# Mutating an antibody Fv against a Planctomycetota protein

The starting design was an antibody Fv modelled against a probable cytosine-specific DNA methyltransferase and putative transcriptional regulator from Planctomycetota, possibly a single domain of it. All structures and outcomes were computed; none was measured.

Target: MRVEKLSDYVKVAEAAEILGVAQATLRIWAEDGKIPMHRNPANGYRLFRRADLERFLEEVAKPLKPR

Starting design, numbered sequentially along each chain: VH: QVQLQQSGPRLVRPSQTLSLTCAISGDSINAGISIWSWIRQSPSRGLEWLGRTLYSGRWTNDYAVSVKSRITVNPDTSRNQFTLQLNSVTPEDTALYYCARNPLGSPFDVTDAFGYWGQGTLVTVSS VL: QSALTQPASVSGSPGQSITISCTGTSSDLGEDDTVNWYQQHPDKAPKVLLYEDSKRPSGVSSRFSGSKSGNTASLTISGLQAEDQADYHCSSYISRSPYVFGGGTKLTVL

Structure prediction before any mutation:
């Protein structure tokens, strides 16, 4: 997994929309370590890597069942 | 139909521990992702969030910096309740204390807003 | 000490529209933060009016609307009614303390 550009990240509002959750839910999850969160050093805004959001959704798509 | 019912003493002496209980009815305290907070209100400081216990497969706690050294919030799943303990109280801790919950529901609903509140307990800290 | 500043009081007559402001410091309530609004009648716990700046929970009248520009959020109450007489609080989730409340605004309906 490689960080290439800021364009590989989205801010909290877009990240929440991608996941289909409230912004507050995403912030709580990120602060609890359930999804990786970064910060833009120029303004302190929360940043989420698109790949991490996609991986989260992929895990949601897996049904719960015995192996 | 989640309801929060508070109980506890209304008078506490300085240096003692303030202990309050919030009993939950209409749902289990650990149903899904659940966030349970204590908030107090006074004329001088308005509404003030004190801390929370959060269930998401396990319990974790967060406390406001102003009280972090003195506060404990504990869930009690067997009694379907959670408690506040605030140590070493002073008259500045005199306030109306509320328990509150972030609502369960769609992730598009009031997740970080306090949608359910207890009835409030006015606690006086006085000699 | 609240990081969110609200006017202490506002007043209006039935049928008018009024606006209550909630202003963060230079780094609070920017694009990265959202505001919640609560209504509180005497001797009652606060009730959510708006979350995420402008969203209404089920059962809240469309007379209540919200917006945010820069670091200032606004609650607007249109068609003011006697039952709107109450205290109004803003709050936000910020990094120093997860939940910060404004000082509150008393609305008087004349």
């Amino acid at each position: 997994m490689r960080v290439e550009k800021l364009s590989d990240y989205v801010k909290v509002a877009e990240a929440a929309e991608i996941l289909g959750v409230a912004q507050a839910t995403l912030r709580i999850w990120a602060e609890d370590g359930k999804i990786p969160m970064h910060r833009n050093p120029a303004n302190g805004y929360r940043l989420f890597r698109r790949a991490d959001l996609e991986r989260f959704l992929e895990e949601v798509a897996k049904p719960l069942k015995p192996r | 139909q989640v309801q929060l019912q508070q109980s506890g003493p209304r008078l506490v002496r300085p240096s003692q521990t303030l202990s309050l209980t919030c009993a939950i009815s209409g749902d289990s305290i650990n149903a899904g992702i659940s966030i349970w907070s204590w908030i107090r209100q006074s004329p001088s400081r308005g509404l003030e969030w004190l801390g929370r216990t959060l269930y998401s497969g396990r319990w974790t706690n967060d406390y406001a910096v102003s009280v972090k050294s003195r506060i404990t919030v504990n869930p009690d799943t067997s009694r379907n309740q959670f408690t506040l303990q605030l140590n070493s109280v002073t008259p500045e801790d005199t306030a109306l204390y509320y328990c509150a919950r972030n609502p369960l529901g769609s992730p598009f609903d009031v997740t970080d807003a306090f949608g359910y509140w207890g009835q409030g307990t006015l606690v006086t800290v006085s000699s | 000490q609240s990081a969110l500043t609200q006017p202490a009081s506002v007043s209006g007559s039935p049928g008018q529209s009024i606006t209550i402001s909630c202003t963060g410091t230079s780094s609070d309530l920017g694009e990265d933060d959202t505001v919640n609004w609560y209504q509180q009648h005497p001797d009652k716990a606060p009730k959510v009016l708006l979350y995420e700046d402008s969203k209404r929970p089920s059962g809240v009248s469309s007379r209540f609307s919200g917006s945010k520009s820069g670091n200032t959020a606004s609650l607007t109450i249109s068609g003011l009614q006697a039952e709107d007489q109450a205290d109004y609080h803003c709050s936000s989730y910020i990094s120093r303390s997860p939940y910060v409340f404004g000082g509150g605004t008393k609305l008087t309906v004349l």

Heavy-chain Ile33, Ile35 and Leu54 covered the target's hydrophobic Ile28 and Trp29, while heavy-chain Asp112 paired with target Arg27. Light-chain Glu31, Asp32 and Asp33 faced target Lys11, Tyr45 and Arg46. Each variant was built on the best design so far, and its mutations were kept only if it ranked better.

## 1. Heavy-chain Ser56Arg, light-chain Tyr93Phe

Heavy-chain Ser56 grazed target Lys34, while light-chain Tyr93 lay against target Arg27 and hydrogen-bonded to target Glu31. The variant ranked worse than the start. It could not be placed reliably, so the missing tyrosine hydroxyl was only a possible cause.

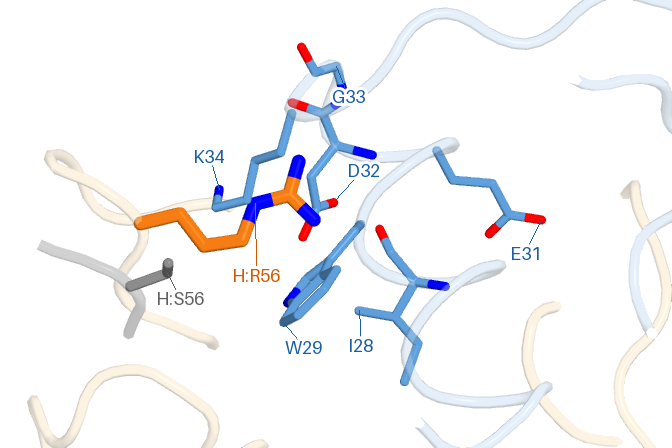
Heavy-chain Ser56Arg overlaid on the earlier pose near target Asp32 and Lys34, with the old side chain gray, the new orange and target residues blue. Dashes in these pictures mark polar contacts in a single prediction; some don't hold up in repeat predictions, and the text doesn't count them.

## 2. Heavy-chain Ser56Trp and Thr111Leu, light-chain Asp32Gln

Heavy-chain Ser56 and Thr111 only skimmed the target. Light-chain Asp32 rested on target Tyr45 and held target Arg46 through a salt bridge and backbone hydrogen bonds. Predicted affinity was lower. No dependable pose emerged; neutralizing the aspartate may have hurt, as may the added heavy-chain bulk.

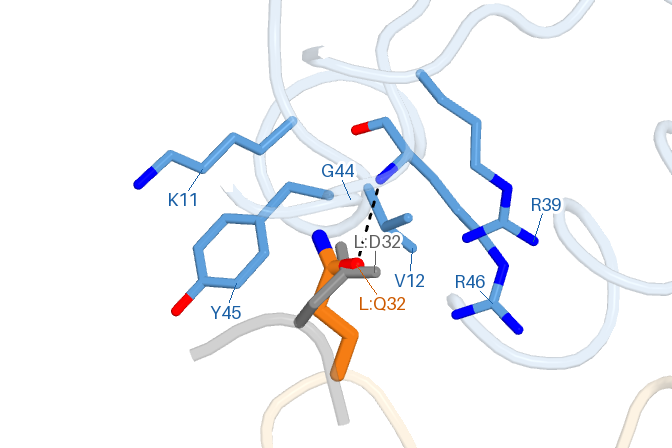
Light-chain Asp32Gln with target Tyr45 and Arg46.

## 3. Heavy-chain Ser56Asn, light-chain Ser95Asp

The serines made glancing contact, heavy-chain Ser56 with target Lys34 and light-chain Ser95 with target Arg39. This variant scored above the start and became the best design so far.

Light-chain Asp95 formed salt bridges with target Arg39 and Arg46, while heavy-chain Asn56 stayed peripheral. Heavy-chain Val110 also gained backbone hydrogen bonds to target Thr25. Extra negative charge plausibly suited the arginine patch, though neither mutation was tested alone.

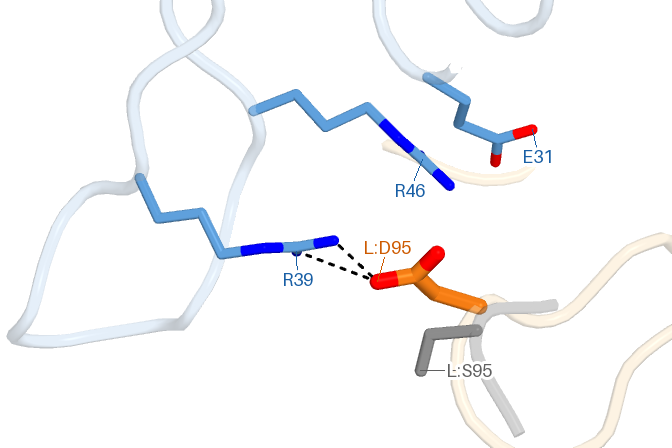
Light-chain Ser95Asp with target Glu31, Arg39 and Arg46.

## 4. Heavy-chain Gly105Leu

Gly105, in CDR-H3, had no lasting contact with the target. Leucine made a better predicted binder and was kept.

It merely brushed target Ala22, but heavy-chain Asp109 now met target Val21 and hydrogen-bonded to target Thr25, while heavy-chain Val110 lost its bond to that threonine's backbone. Replacing a flexible glycine may have favored a better-fitting loop shape.

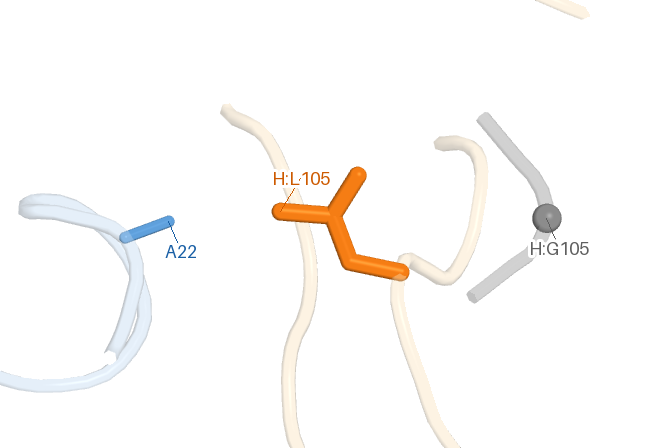
Heavy-chain Gly105Leu near target Ala22, with the old binder overlaid on the new pose.

## 5. Heavy-chain Leu54Ile, light-chain Tyr93Phe

Heavy-chain Leu54 sat against target Ile28; light-chain Tyr93 still touched target Arg27 and bonded to target Glu31. The pair scored below the best design so far.

Heavy-chain Ile54 retained the contact, and light-chain Phe93 lay against target Arg27 and Arg46 without the hydrogen bond. Light-chain Glu31 also came off target Tyr45. These losses or isoleucine's different branching could have been responsible.

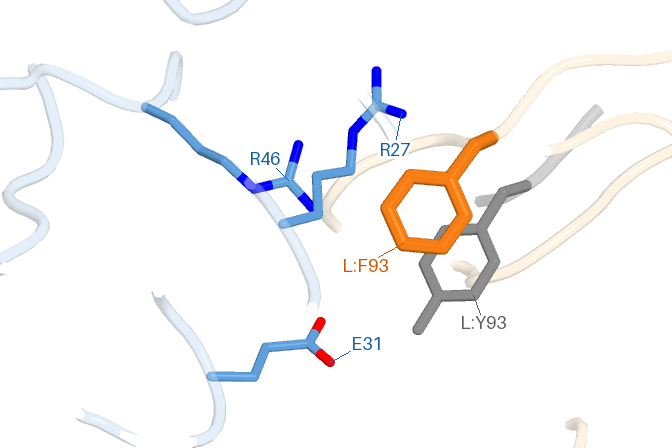
Light-chain Tyr93Phe with target Arg27, Glu31 and Arg46.

## 6. Heavy-chain Ile33Met, light-chain Glu52Ser and Asp95Glu

Heavy-chain Ile33 touched target Ile28, light-chain Glu52 bonded to the backbone of target Gln23, and light-chain Asp95 paired with target Arg39 and Arg46. The variant ranked far worse. Its placement was uncertain, leaving the cause open, although serine was probably too short to replace glutamate's hydrogen bond.

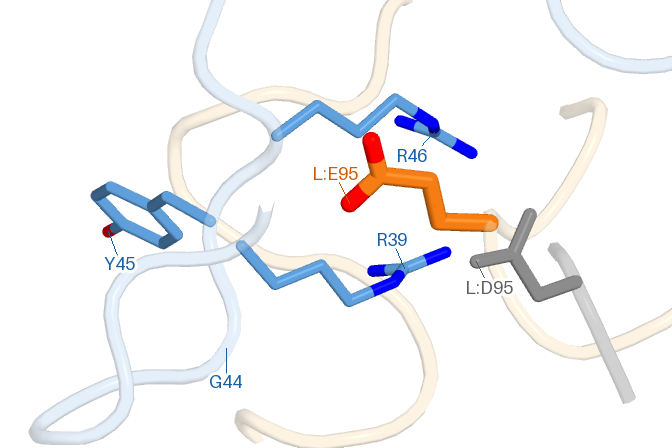
Light-chain Asp95Glu overlaid on the earlier pose near target Arg39 and Arg46.

## 7. Light-chain Asp32Phe

This CDR-L1 aspartate lay against target Tyr45 and engaged both the charge and backbone of target Arg46. With phenylalanine, predicted affinity was lower.

The ring found no stable contact, and light-chain Glu52 lost its packing against target Gln23, although light-chain Tyr93 reached target Arg46. The site appeared to favor a short carboxylate over hydrophobic area.

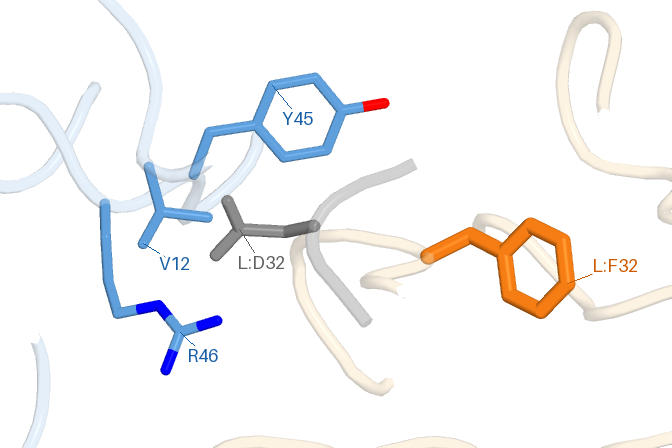
Light-chain Asp32Phe with target Val12, Tyr45 and Arg46.

## 8. Heavy-chain Leu104Gln, light-chain Glu31Asp and Pro57Leu

Of the original residues, only light-chain Glu31 consistently reached the target, pairing with its Lys11 and touching its Tyr45. The variant ranked better, and all three mutations were carried forward.

Light-chain Asp31 kept those partners and added a backbone hydrogen bond to target Tyr45. The shorter acid may have let the loop settle closer. The other new residues made no steady contact, but could have contributed indirectly.

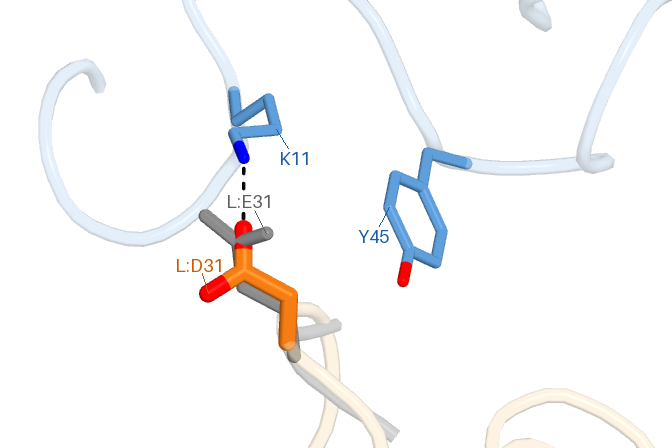
Light-chain Glu31Asp with target Lys11 and Tyr45.

## 9. Heavy-chain Ile33Tyr, Asn56Lys and Asp109Met

Heavy-chain Ile33 rested on target Ile28, and heavy-chain Asn56 grazed target Ile28 and Asp32. Heavy-chain Asp109 hydrogen-bonded to the target's Thr25 and Ala22 backbone. The result was a far poorer predicted binder.

The tyrosine still met target Ile28 and the lysine gained a salt bridge with target Asp32, but the methionine lay against target Val21 and Ala22 without hydrogen bonds. That loss may have outweighed the new charge pair.

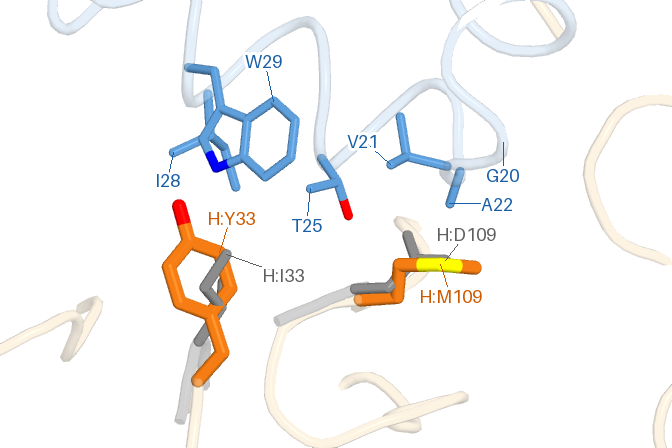
Heavy-chain Asp109Met and Ile33Tyr with target Val21, Ala22, Thr25 and Ile28.

## 10. Heavy-chain Asn56Arg and Asp112Phe

Heavy-chain Asn56 sat at the rim, whereas heavy-chain Asp112 touched target Ala24 and paired with target Arg27. This combination scored below the best design so far.

The arginine formed a salt bridge with target Asp32 but approached the positive target Lys34. The phenylalanine covered target Ala24, Arg27 and Ile28. Light-chain Asp33 took over the pairing with target Arg27, and light-chain Asp31 lost its bridge to target Lys11. Added packing apparently did not compensate for the rearranged charges.

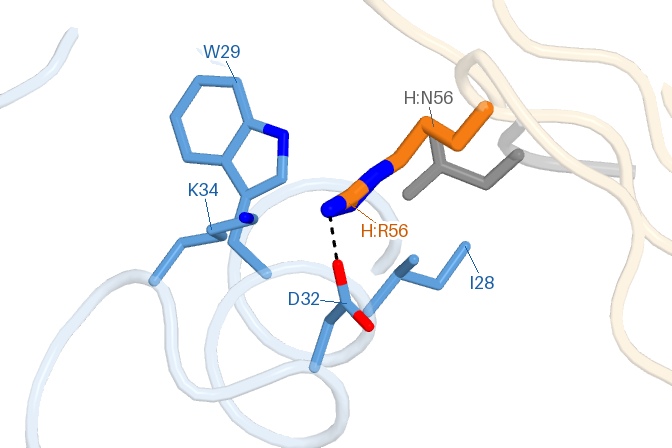
Heavy-chain Asn56Arg with target Trp29, Asp32 and Lys34.

## 11. Heavy-chain Thr111Gln, light-chain Thr34Leu

Heavy-chain Thr111 lightly touched target Ala24, as light-chain Thr34 did target Gln23. The variant ranked worse.

The glutamine stayed marginal. The leucine pressed against target Gln23, whose backbone lost its hydrogen bond with light-chain Glu52, suggesting that added bulk displaced a useful polar contact.

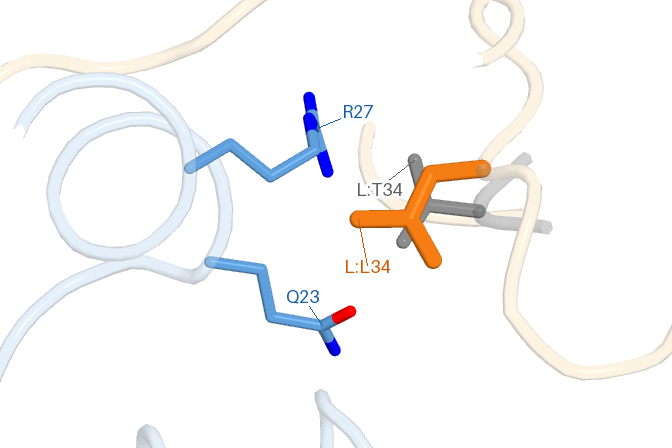
Light-chain Thr34Leu with target Gln23 and Arg27.

## 12. Heavy-chain Asp109Met, light-chain Glu52Tyr

Both acids hydrogen-bonded to the target backbone, heavy-chain Asp109 at Ala22 and light-chain Glu52 at Gln23. Predicted affinity was far lower, and no reliable pose was found. Carboxylates suit the exposed backbone NH groups at the start of a helix, so the mutations may have removed such an anchor.

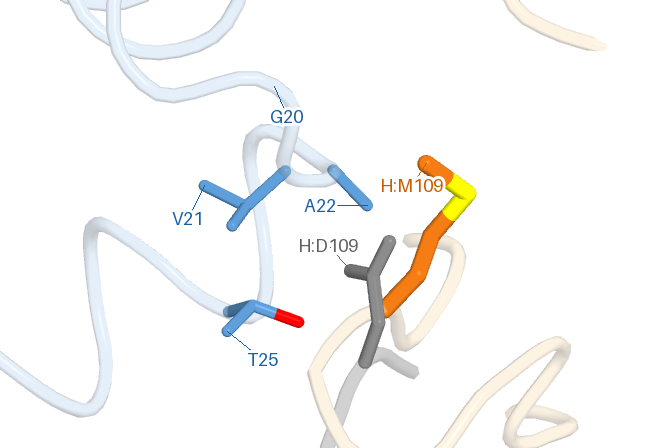
Heavy-chain Asp109Met with target Val21, Ala22 and Thr25.

## 13. Heavy-chain Val110Ile, light-chain Pro98Val

Heavy-chain Val110 bonded through its backbone to target Thr25; light-chain Pro98 had no persistent partner. The variant scored above the best design so far and replaced it.

The isoleucine kept that bond, and the new valine stayed out of steady contact. Backbone hydrogen bonds appeared from light-chain Asp32 to target Arg27 and from light-chain Ile94 to target Arg46. Light-chain Thr34 settled against target Gln23, while light-chain Asp95 lost its salt bridges. Removing proline may have reshaped CDR-L3, but the mutations' effects were not separated.

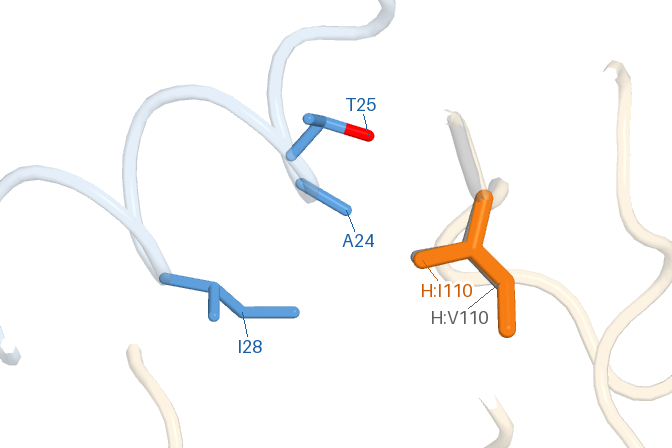
Heavy-chain Val110Ile with target Ala24, Thr25 and Ile28.

## 14. Light-chain Asp32Met and Glu52Tyr

Light-chain Asp32 now engaged target Arg27, Tyr45 and Arg46, and light-chain Glu52 held target Gln23. Replacing them gave a far poorer predicted binder.

The tyrosine found the backbone of target Ala24, but the methionine had no stable partner. Light-chain Asp31 also lost its bonds to target Lys11 and Tyr45. Disruption of CDR-L1 probably contributed to the drop.

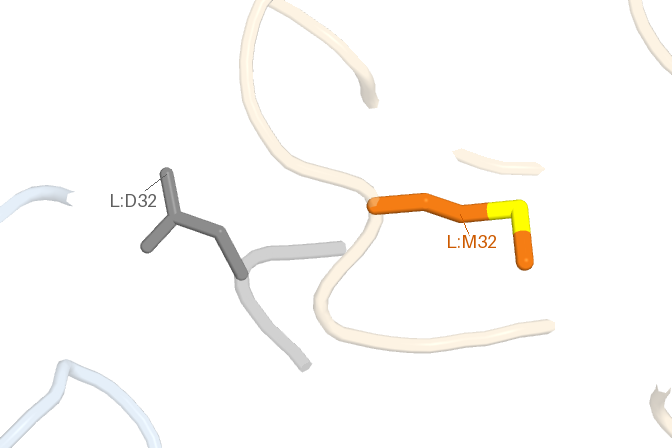
Light-chain Asp32Met, with the old binder overlaid on the new pose and no target residue near enough to draw.

## 15. Heavy-chain Ile110Tyr, light-chain Asp32Glu and Tyr93Gly

Heavy-chain Ile110 bonded to target Thr25, light-chain Asp32 paired with target Arg46, and light-chain Tyr93 leaned on target Arg27. The variant ranked far worse. Without a trustworthy pose, contacts could not explain why; glutamate preserved the charge, but its extra length came with large size changes elsewhere.

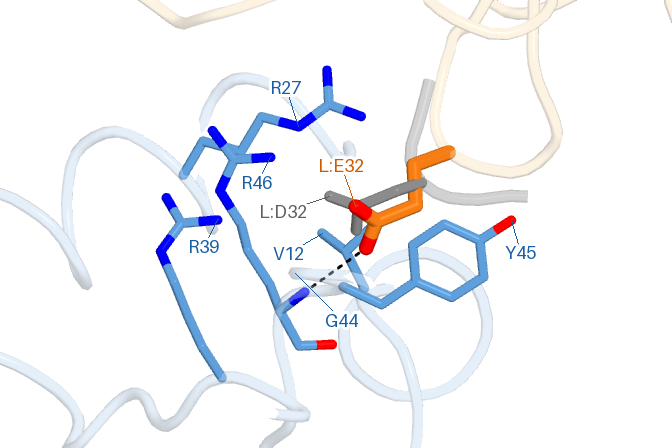
Light-chain Asp32Glu with target Arg27, Tyr45 and Arg46.

## 16. Light-chain Asp32Phe

This mutation recurred in the newer background, where the aspartate contacted target Arg27 as well as Tyr45 and Arg46. It scored below the best design so far.

Phenylalanine again found no steady partner, and light-chain Asp31 let go of target Lys11 and Tyr45, although light-chain Tyr93 regained its bond to target Glu31. The replaced aspartate seemed to help position its neighbor.

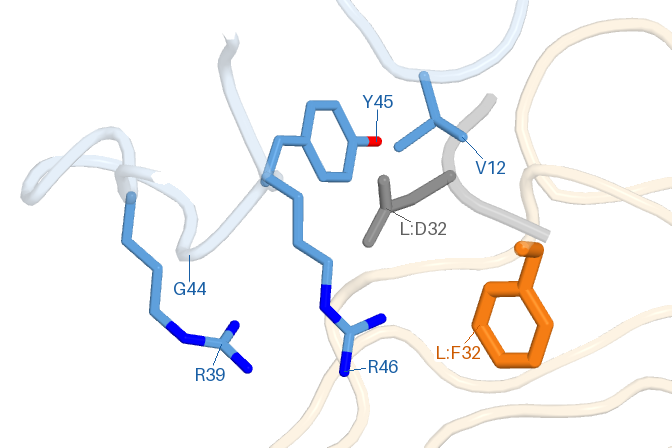
Light-chain Asp32Phe with target Arg39, Tyr45 and Arg46.

## The final design

Variant 13 was the best overall and ranked far better than the start, with moderate confidence in its predicted interface. It carried heavy-chain Ser56Asn, Leu104Gln, Gly105Leu and Val110Ile, and light-chain Glu31Asp, Pro57Leu, Ser95Asp and Pro98Val.

Final sequence: VH: QVQLQQSGPRLVRPSQTLSLTCAISGDSINAGISIWSWIRQSPSRGLEWLGRTLYNGRWTNDYAVSVKSRITVNPDTSRNQFTLQLNSVTPEDTALYYCARNPQLSPFDITDAFGYWGQGTLVTVSS VL: QSALTQPASVSGSPGQSITISCTGTSSDLGDDDTVNWYQQHPDKAPKVLLYEDSKRLSGVSSRFSGSKSGNTASLTISGLQAEDQADYHCSSYIDRSVYVFGGGTKLTVL

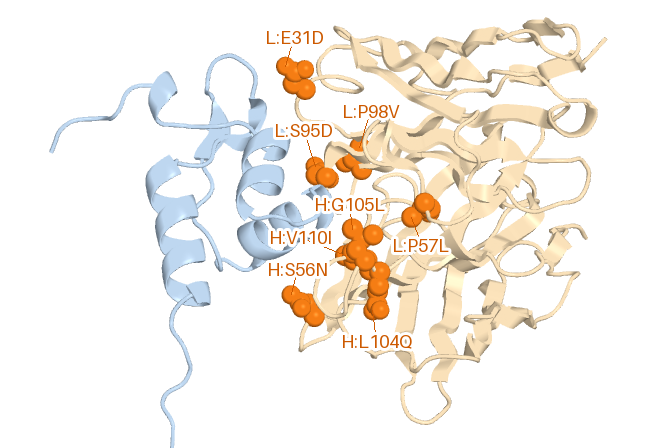
The final complex, with the target pale blue, the binder pale orange and side chains differing from the start as orange spheres.

## What the predictions favored

The predictions favored short acids facing target Lys11, Tyr45 and Arg46, supplied by light-chain Asp31 and Asp32. Every variant replacing the latter ranked worse, though only phenylalanine was tested alone. Light-chain Asp95 arrived with an improvement, but its salt bridges appeared dispensable.

Around target Ala22, Gln23 and Thr25, the preferred partners were hydrogen-bonding carboxylates, heavy-chain Asp109 and light-chain Glu52. Hydrophobic side chains fitted further along the helix: heavy-chain Ile33 and Leu54 on target Ile28, and heavy-chain Phe108 on target Trp29. Light-chain Tyr93 covered target Arg27, and light-chain Arg96 paired with target Glu31 and Asp32. Loop shape probably mattered too, since heavy-chain Gly105Leu helped with little direct contact.

The predictions argued against trading interface acids for hydrophobic bulk. On weaker evidence from combined mutations, they also disfavored large residues at heavy-chain position 56, crowding target Gln23 and replacing light-chain Tyr93.